Engineer: The target is a putative quinol monooxygenase from Actinomycetes: MASISPAQPGKVIRFTAKPGRGDELFALCADASARSSAVDRSIISRSEDDPDTMWAMEWFISDEALAAQDADPSWDAVHEEIGALVTDYESVNVRAVYSHL

The starting binder is a nanobody, numbered sequentially along its chain: QLQLVESGGGLVQAGGSLRLSCTASGFTDWMGWFRQGPGKEREFVASISRNGGSINYADSVKGRFTISRDNAKNTLYLQMNSLKSEDTAVYYCAAIIFGGSGPMTSESDYKYWGKGTRVTVSS

Computed backbone of the complex, before any changes:
């Protein structure tokens, strides 16, 4: 395994924005992901069938780094801002088993 | 900031029923109910995921309490049946905007809290 380690923690996330707010939601999520010291790899994609729906696949440096970010209240404001744009959300915890460079 | 407001508390006779409500001012993922009895630590009562696919109860309330939610109204409910004197407590609504994977039974799983609604069960 090259850039993503076996058992590396990750999340697969679907966000659906309020109608017509997809661009705004995407920008906030991408900015938040880019600023996170816990995120190791991130791919954020827009649904081809619904421009207001995005899928995020993120892998974190470690379980400890993810837990520390989850506990950090300095992220609360951005989470509230994102939540104001979202009508639906689902997140699945995953573990990396293979990656291709 | 996300606000949670509980309502529906009151005085009720043992064996009776009450329905608590909690209205959130915005989007929430997991929501839950906790309670604090006189002189006790706050304890878990029930939790529910946003789509209702995962529901958890404290053993002391299983079969008597039902948690539910209406996402269109941003409202969480607790139907309390067969009430006992030991159910006397302040009931708190709790929420997290994102994250959470079951069972979400600890206070530290939640970032937002209401001020509580008082339930008194008379013998």
């Amino acid at each position: 395994m090259a850039s993503i380690s076996p058992a590396q923690p990750g999340k697969v996330i679907r966000f659906t924005a309020k109608p017509g707010r997809g661009d705004e939601l995407f920008a906030l999520c991408a900015d938040a992901s880019a600023r996170s010291s816990a995120v190791d790899r991130s791919i954020i994609s827009r649904s081809e069938d619904d421009p207001d729906t995005m899928w995020a696949m993120e892998w974190f440096i470690s379980d400890e780094a993810l837990a520390a970010q989850d506990a950090d209240p300095s992220w609360d404001a951005v989470h509230e801002e994102i939540g104001a744009l979202v009508t639906d959300y689902e997140s699945v915890n995953v573990r990396a088993v293979y990656s291709h460079l | 900031q996300l606000q949670l407001v509980e309502s529906g508390g009151g005085l009720v006779q043992a064996g009776g029923s009450l329905r608590l409500s909690c209205t959130a001012s915005g989007f929430t993922d997991w929501m839950g109910w906790f309670r604090q009895g006189p002189g006790k630590e706050r304890e878990f009562v029930a939790s529910i995921s946003r789509n209702g696919g995962s529901i958890n109860y404290a053993d002391s309330v299983k079969g008597r309490f039902t948690i539910s939610r209406d996402n269109a109204k941003n409202t969480l409910y607790l139907q309390m049946n067969s009430l006992k004197s030991e159910d006397t407590a302040v009931y708190y609504c709790a929420a997290i905007i994102f994250g959470g994977s079951g069972p979400m039974t600890s206070e530290s799983d939640y970032k937002y809290w209401g001020k509580g609604t008082r339930v008194t069960v008379s013998s």

Analyst: All structures and binding effects here are model predictions, so experiments might show something different.

Engineer: In the binder's CDR3 loop, Phe98 rests against target Phe15, His79, Ile82, Gly83 and Tyr89, while Tyr112 hydrogen-bonds to target Glu80. What does Phe98→Trp + Tyr112→His do to the interaction?

Analyst: It is predicted to loosen it. Trp98 keeps most of those neighbours, but His112 hardly reaches Glu80, and binder Gln1 loses that residue too. The poorer hold on Glu80's helix may be responsible, though neither mutation is isolated.

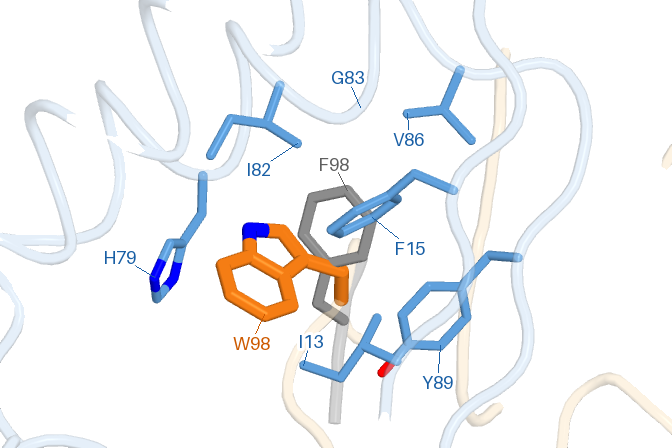
Phe98→Trp, with the old side chain gray, the new one orange, and target residues including Phe15, His79 and Tyr89 blue. These views use one predicted model apiece and draw its polar contacts as dashes; the discussion ignores those that don't recur across predictions.

Engineer: Also in CDR3, Ile97 lies against target His79 and Glu80, and Gly99 grazes target Tyr89. Can Ile97→Glu + Gly99→Ala out-bind the starting design?

Analyst: No, it is predicted to fall far short. No reliable binding arrangement emerges. A carboxylate beside Glu80 may be repelled, and alanine may restrict the loop.

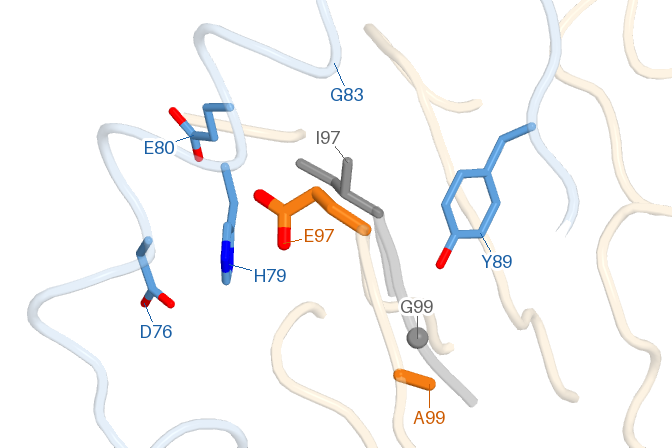
Ile97→Glu + Gly99→Ala beside target His79, Glu80 and Tyr89.

Engineer: Binder Phe98 sits between the target's His79 helix and Tyr89 strand. Would you expect Phe98→Thr to help engagement?

Analyst: Yes, it should help, and it is carried forward. Thr98 still contacts Tyr89 and adds a hydrogen bond to His79. This partly polar site seems to prefer a compact side chain with a hydroxyl.

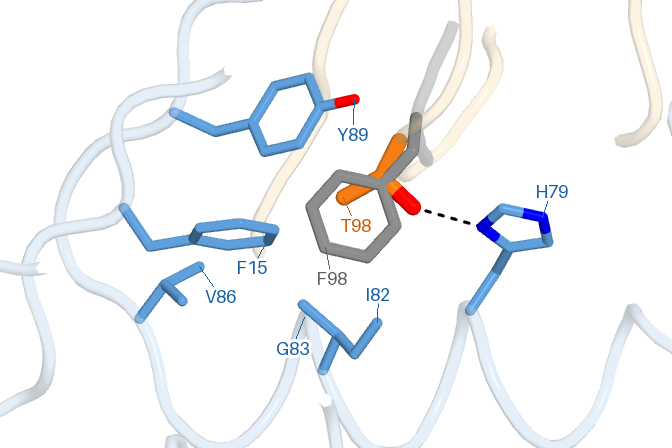
Phe98→Thr among target His79, Ile82 and Tyr89.

Engineer: Binder Ser49, in CDR2, has no lasting target contact, and Gly100, in CDR3, just brushes target Ser91. Is complex formation favoured or disfavoured by Ser49→Arg + Gly100→Asn?

Analyst: Favoured in the predictions, so both mutations stay. Arg49 hydrogen-bonds to the Ser91 backbone, and Asn100 to target Lys11 and Asp70. Binder Asn51 gains bonds to target Asp88 and Tyr89, and binder Ser101 meets target Val92. Together the mutations probably seat both loops along that strand.

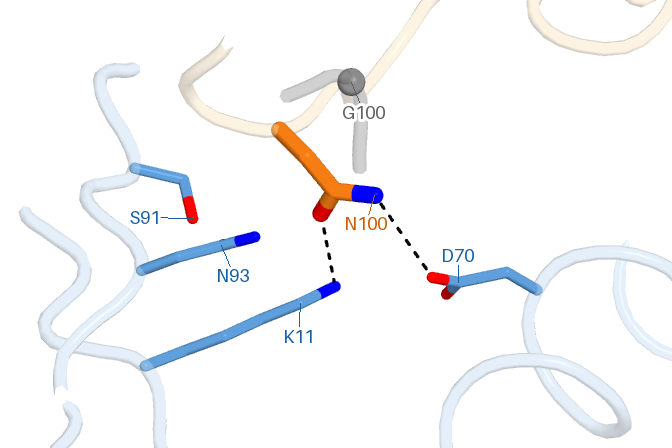
Gly100→Asn near target Lys11, Asp70 and Ser91.

Engineer: Binder Asn100 now bridges target Lys11 and Asp70. What does Asn100→Ser do to the interaction?

Analyst: Nothing notable; the modelled interaction holds, and Asn100 stays. Serine keeps the Lys11 bond, while the Asp70 bond and binder Ser101's contact with target Val92 disappear, suggesting that both are dispensable.

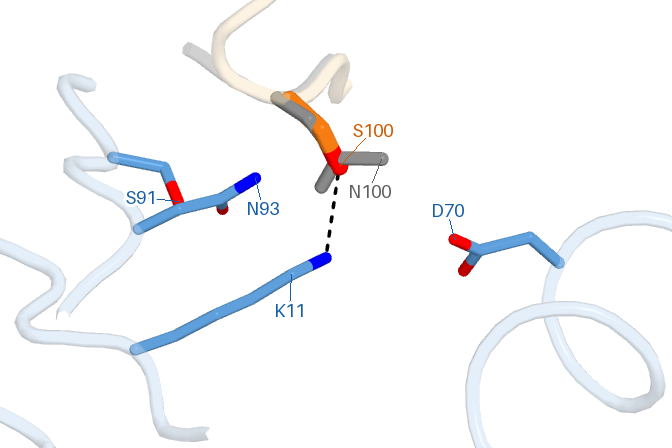
Asn100→Ser near target Lys11 and Asp70.

Engineer: Binder Phe27, in CDR1, covers target Gly83, Val86, Thr87, Asp88 and Tyr89, and Arg49 bonds to the target's Ser91 backbone. Can Phe27→Asn + Arg49→Gln out-bind the best design so far?

Analyst: No, its predicted binding is far poorer. The binder cannot be placed with confidence. Losing the broad aromatic surface is a plausible cause, though losing arginine's reach could contribute.

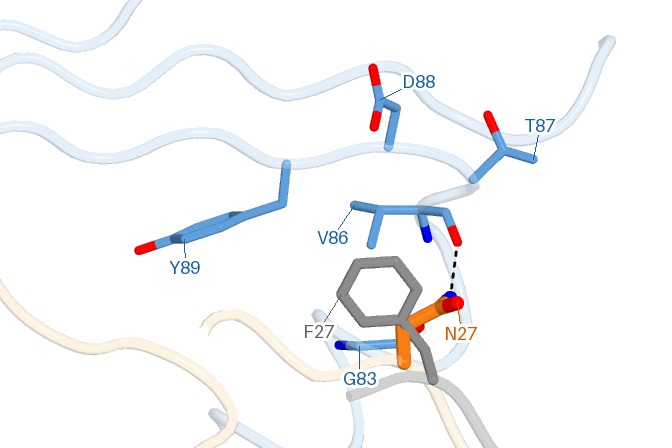
Phe27→Asn beside target Gly83 and Val86 through Tyr89.

Engineer: In CDR2, Asn51 hydrogen-bonds to the target's Asp88 and Tyr89 backbone. Would you expect Asn51→Tyr to help?

Analyst: No, it should hinder engagement. Tyr51 leans on Asp88 but makes neither bond, and binder Arg50 loses its salt bridge to Asp88. The ring appears too bulky for this close polar network.

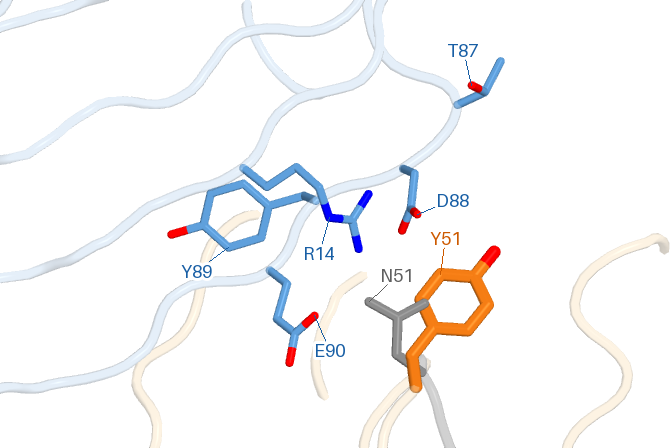
Asn51→Tyr near target Asp88, Tyr89 and Glu90.

Engineer: Binder Ile97 lies on the target helix at His79 and Glu80. Is complex formation favoured or disfavoured by Ile97→Lys?

Analyst: Strongly disfavoured, by prediction, with no trustworthy bound structure. Lysine could in principle pair with Glu80, but the position seems to need isoleucine's branched hydrophobic shape.

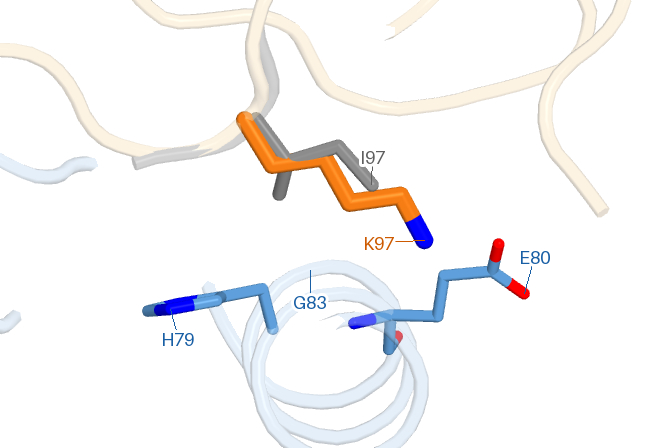
Ile97→Lys, laid onto the earlier design's pose, with target His79, Glu80 and Gly83.

Engineer: Asp29, in CDR1, touches target Tyr89. What does Asp29→Val do to the interaction?

Analyst: It loosens the predicted interaction greatly, leaving no dependable pose. The Tyr89 contact alone doesn't explain so large an effect; aspartate may help shape the loop.

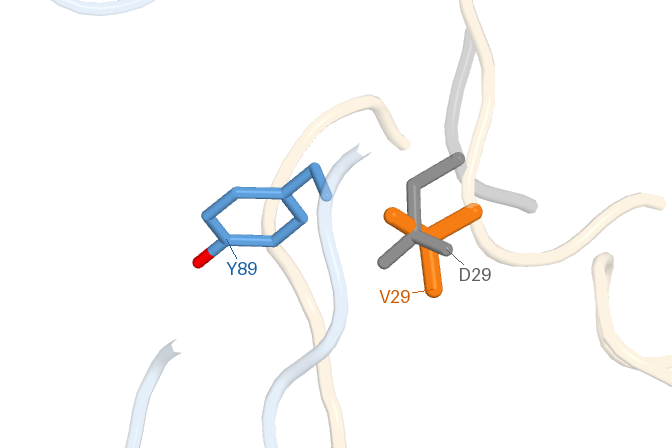
Asp29→Val beside target Tyr89.

Engineer: Binder Asp29 meets target Tyr89, while Ser101, in CDR3, contacts target Val92 and bonds to the Asn93 backbone. Can Asp29→Glu + Ser101→Gln out-bind the best design so far?

Analyst: No, it is expected to fall short. Glu29 keeps Tyr89, but Gln101 only skims Asn93. Binder Asn51 gains a bond to target Glu90, yet both it and binder Gly99 lose their bonds to Tyr89, and binder Arg50 loses its salt bridge. The longer side chains may nudge the loops off the strand.

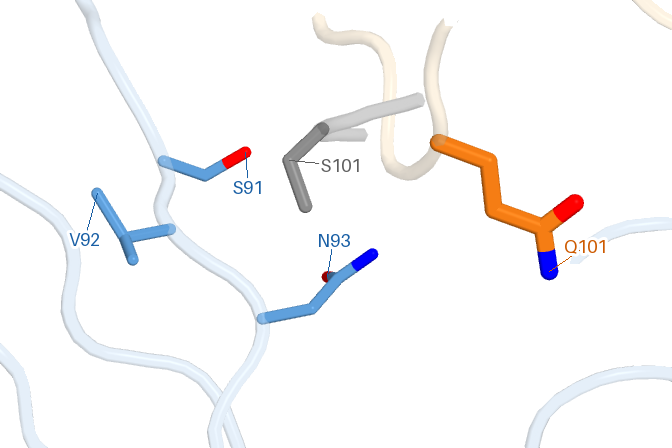
Ser101→Gln beside target Ser91, Val92 and Asn93.

Engineer: Neither Gly102 nor Tyr110, both in CDR3, contacts the target consistently. Would you expect Gly102→Ser + Tyr110→Phe to help?

Analyst: Yes, it should, and both are carried forward. Ser102 hydrogen-bonds to target Asn93, and binder Ser101 pairs backbone to backbone with target Ser91. Binder Asn100 gives up its bonds to target Lys11 and Asp70 to rest on Asn93. Closer strand pairing probably explains the gain, although Phe110, still without a steady contact, could act indirectly.

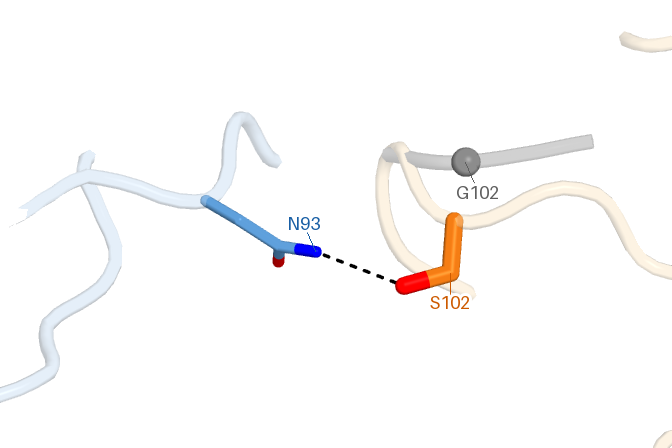
Gly102→Ser beside target Asn93.

Engineer: Binder Arg49 bonds to the target's Ser91 backbone, and Asn100 rests on target Asn93. Is complex formation favoured or disfavoured by Arg49→His + Asn100→Lys?

Analyst: Heavily disfavoured in the model. His49 lies against target Glu90 instead, and Lys100 makes only glancing contact. Binder Asn51 and Ser102 also lose their hydrogen bonds, which suggests that the contacts along the strand depend on one another.

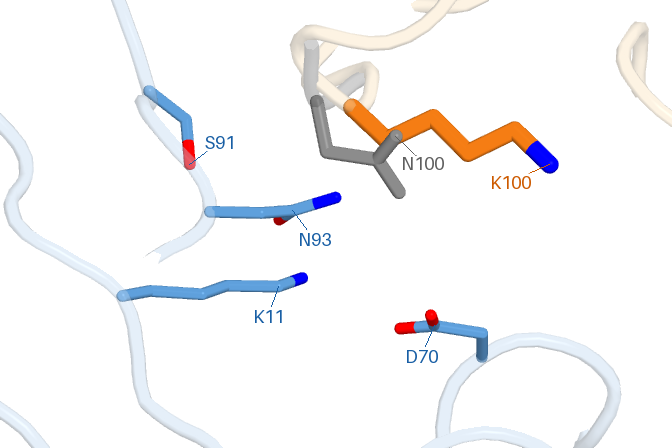
Asn100→Lys near target Lys11, Asp70, Ser91 and Asn93.

Engineer: Binder Ile97 spans target His79 and Glu80, and the Gly99 backbone bonds to target Tyr89. What does Ile97→Val + Gly99→Ala do to the interaction?

Analyst: It is predicted to loosen it sharply. Val97 reaches only His79, Ala99 loses the Tyr89 bond, and binder Ser101 loses its bonds to target Ser91 and Asn93. The fit may be snug enough that removing or adding a methyl group matters, though the two effects can't be separated.

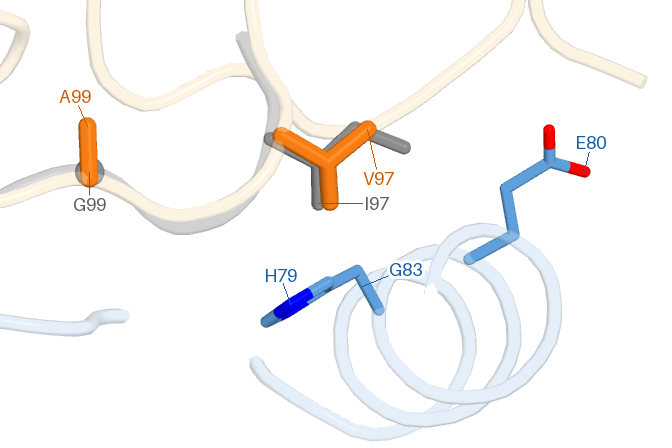
Ile97→Val + Gly99→Ala with target His79, Glu80 and Gly83.

Engineer: Binder Phe27 covers target Gly83 and Val86 through Tyr89, while Thr98 bonds to target His79 and touches Ile82 and Tyr89. Can Phe27→Val + Thr98→Met out-bind the best design so far?

Analyst: No, its computed binding falls far short. Val27 retains only target Val86 and Thr87. Met98 reaches target Phe15 but loses the His79 bond, and the CDR3 bonds along the strand rearrange. Both the smaller surface and the missing hydroxyl could matter.

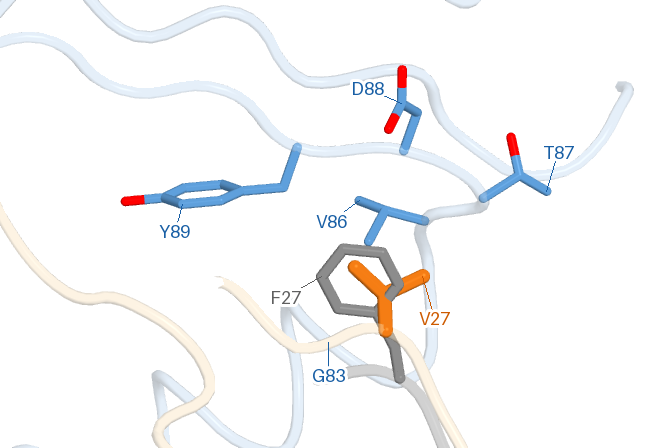
Phe27→Val beside target Val86, Thr87 and Tyr89.

Engineer: Binder Ile97 and Thr98 both meet target His79, by packing and hydrogen bonding respectively. Would you expect Ile97→Lys + Thr98→Tyr to help?

Analyst: No, it should hinder engagement severely, and no convincing complex appears. Lys97 alone has a similar effect, so tyrosine offers no rescue, but its own cost is unclear.

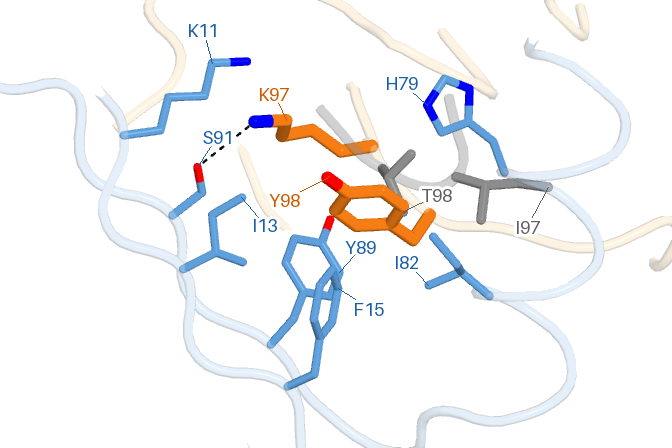
Ile97→Lys + Thr98→Tyr near target Phe15, His79, Ile82 and Tyr89.

Engineer: Binder Asp29 touches target Tyr89, and Asn51 bonds to target Asp88 and Tyr89. Is complex formation favoured or disfavoured by Asp29→Trp + Asn51→His?

Analyst: Strongly disfavoured, the predictions say. The binder adopts a different pose, with Trp29 on target Asp76, His79 and Glu80, and His51 against target Pro73 and bonded to Asp76. The larger rings probably don't fit the original arrangement.

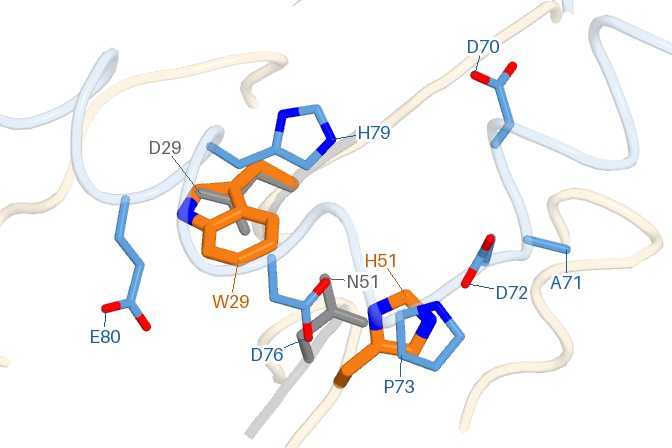
Asp29→Trp + Asn51→His, with the old binder laid onto the new pose, near target Pro73, Asp76, His79 and Glu80.

Engineer: Binder Phe27 lies over the target patch from Gly83 to Tyr89, and Arg50, in CDR2, forms a salt bridge with target Asp88. What does Phe27→Tyr + Arg50→Lys do to the interaction?

Analyst: It loosens the modelled interaction. Yet Tyr27 keeps the packing and adds bonds to Asp88 and the Tyr89 backbone, while Lys50 keeps the salt bridge and bonds to the target's Thr87 backbone. These contacts don't explain the decline; stripping water from the new hydroxyl might cost more than its bonds return.

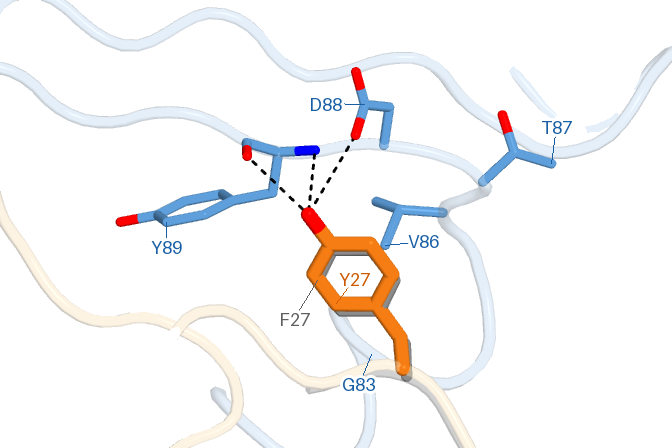
Phe27→Tyr beside target Thr87, Asp88 and Tyr89.

Engineer: Binder Thr98 bonds to target His79 and nestles against Ile82 and Tyr89. Can the Thr98→Ser variant out-bind the best design so far?

Analyst: No, it is predicted to fall short. Ser98 keeps the His79 bond and the Tyr89 contact but loses Ile82, so threonine's methyl group probably supplies useful packing.

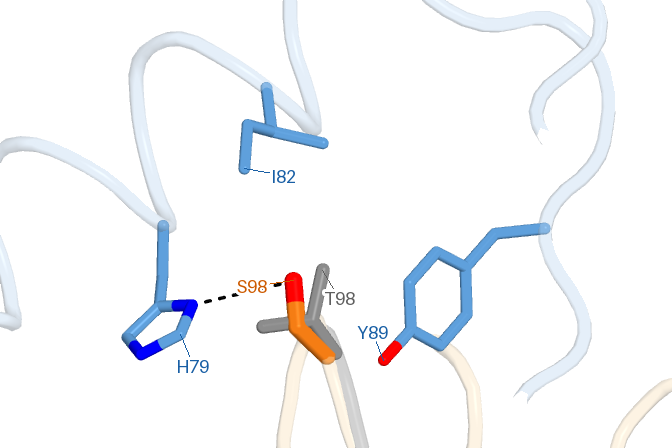
Thr98→Ser among target His79, Ile82 and Tyr89.

Engineer: Binder Phe27 covers target Gly83 and Val86 through Tyr89. Would you expect Phe27→Asn alone to help?

Analyst: No, it should hinder engagement greatly. No reliable pose remains even with binder Arg49 in place. A small amide apparently cannot replace the ring's broad nonpolar face.

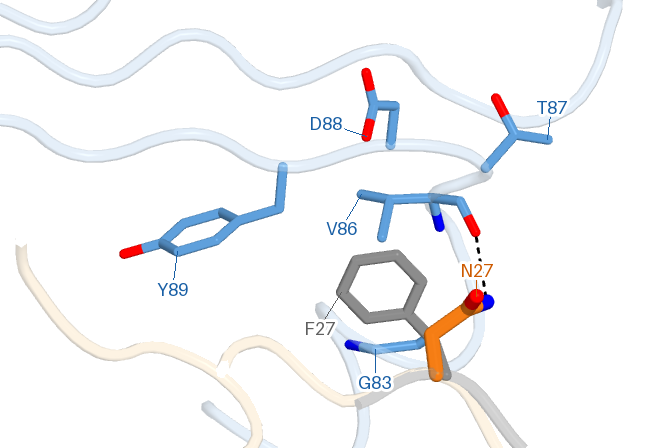
Phe27→Asn with target Gly83, Val86, Thr87, Asp88 and Tyr89.

Engineer: Which design comes out best overall?

Analyst: The one carrying Ser49→Arg + Phe98→Thr + Gly100→Asn + Gly102→Ser + Tyr110→Phe. Its interface is confidently modelled, and it is predicted to bind far better than the start: QLQLVESGGGLVQAGGSLRLSCTASGFTDWMGWFRQGPGKEREFVASIRRNGGSINYADSVKGRFTISRDNAKNTLYLQMNSLKSEDTAVYYCAAIITGNSSPMTSESDFKYWGKGTRVTVSS

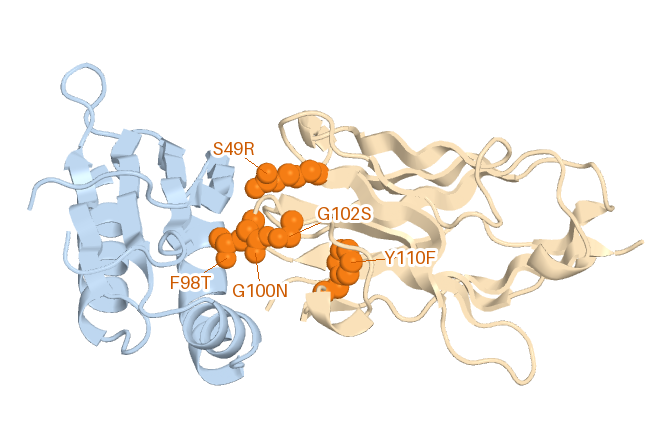
The whole final complex, with the target pale blue, the binder pale orange and the side chains that differ from the start as orange spheres.

Engineer: What does this target want from a binder?

Analyst: The predictions favour holding its helix and neighbouring strand together. On the helix, that means hydrophobic Ile97 against target His79 and Glu80, and Thr98 offering a hydroxyl to target His79 and packing to Ile82. Binder Lys111 and Tyr112 add polar contacts with target Asp76 and Glu80. Where the helix gives way to the strand, they favour a broad nonpolar ring, binder Phe27.

Along the target strand from Asp88 to Asn93, they favour a polar network from binder Arg49, Arg50 and Asn51 and from small CDR3 residues, Gly99, Ser101 and Ser102, with many bonds involving backbone atoms. Binder position 100 accepts asparagine or serine where the two are compared, while position 29 fares best as aspartate.

They argue against charge at binder position 97, shrinking 27, a bulky ring at 51 and valine at 29. Extra hydrogen bonds alone don't guarantee better predicted binding, and even removing a methyl group from Thr98 is expected to weaken it.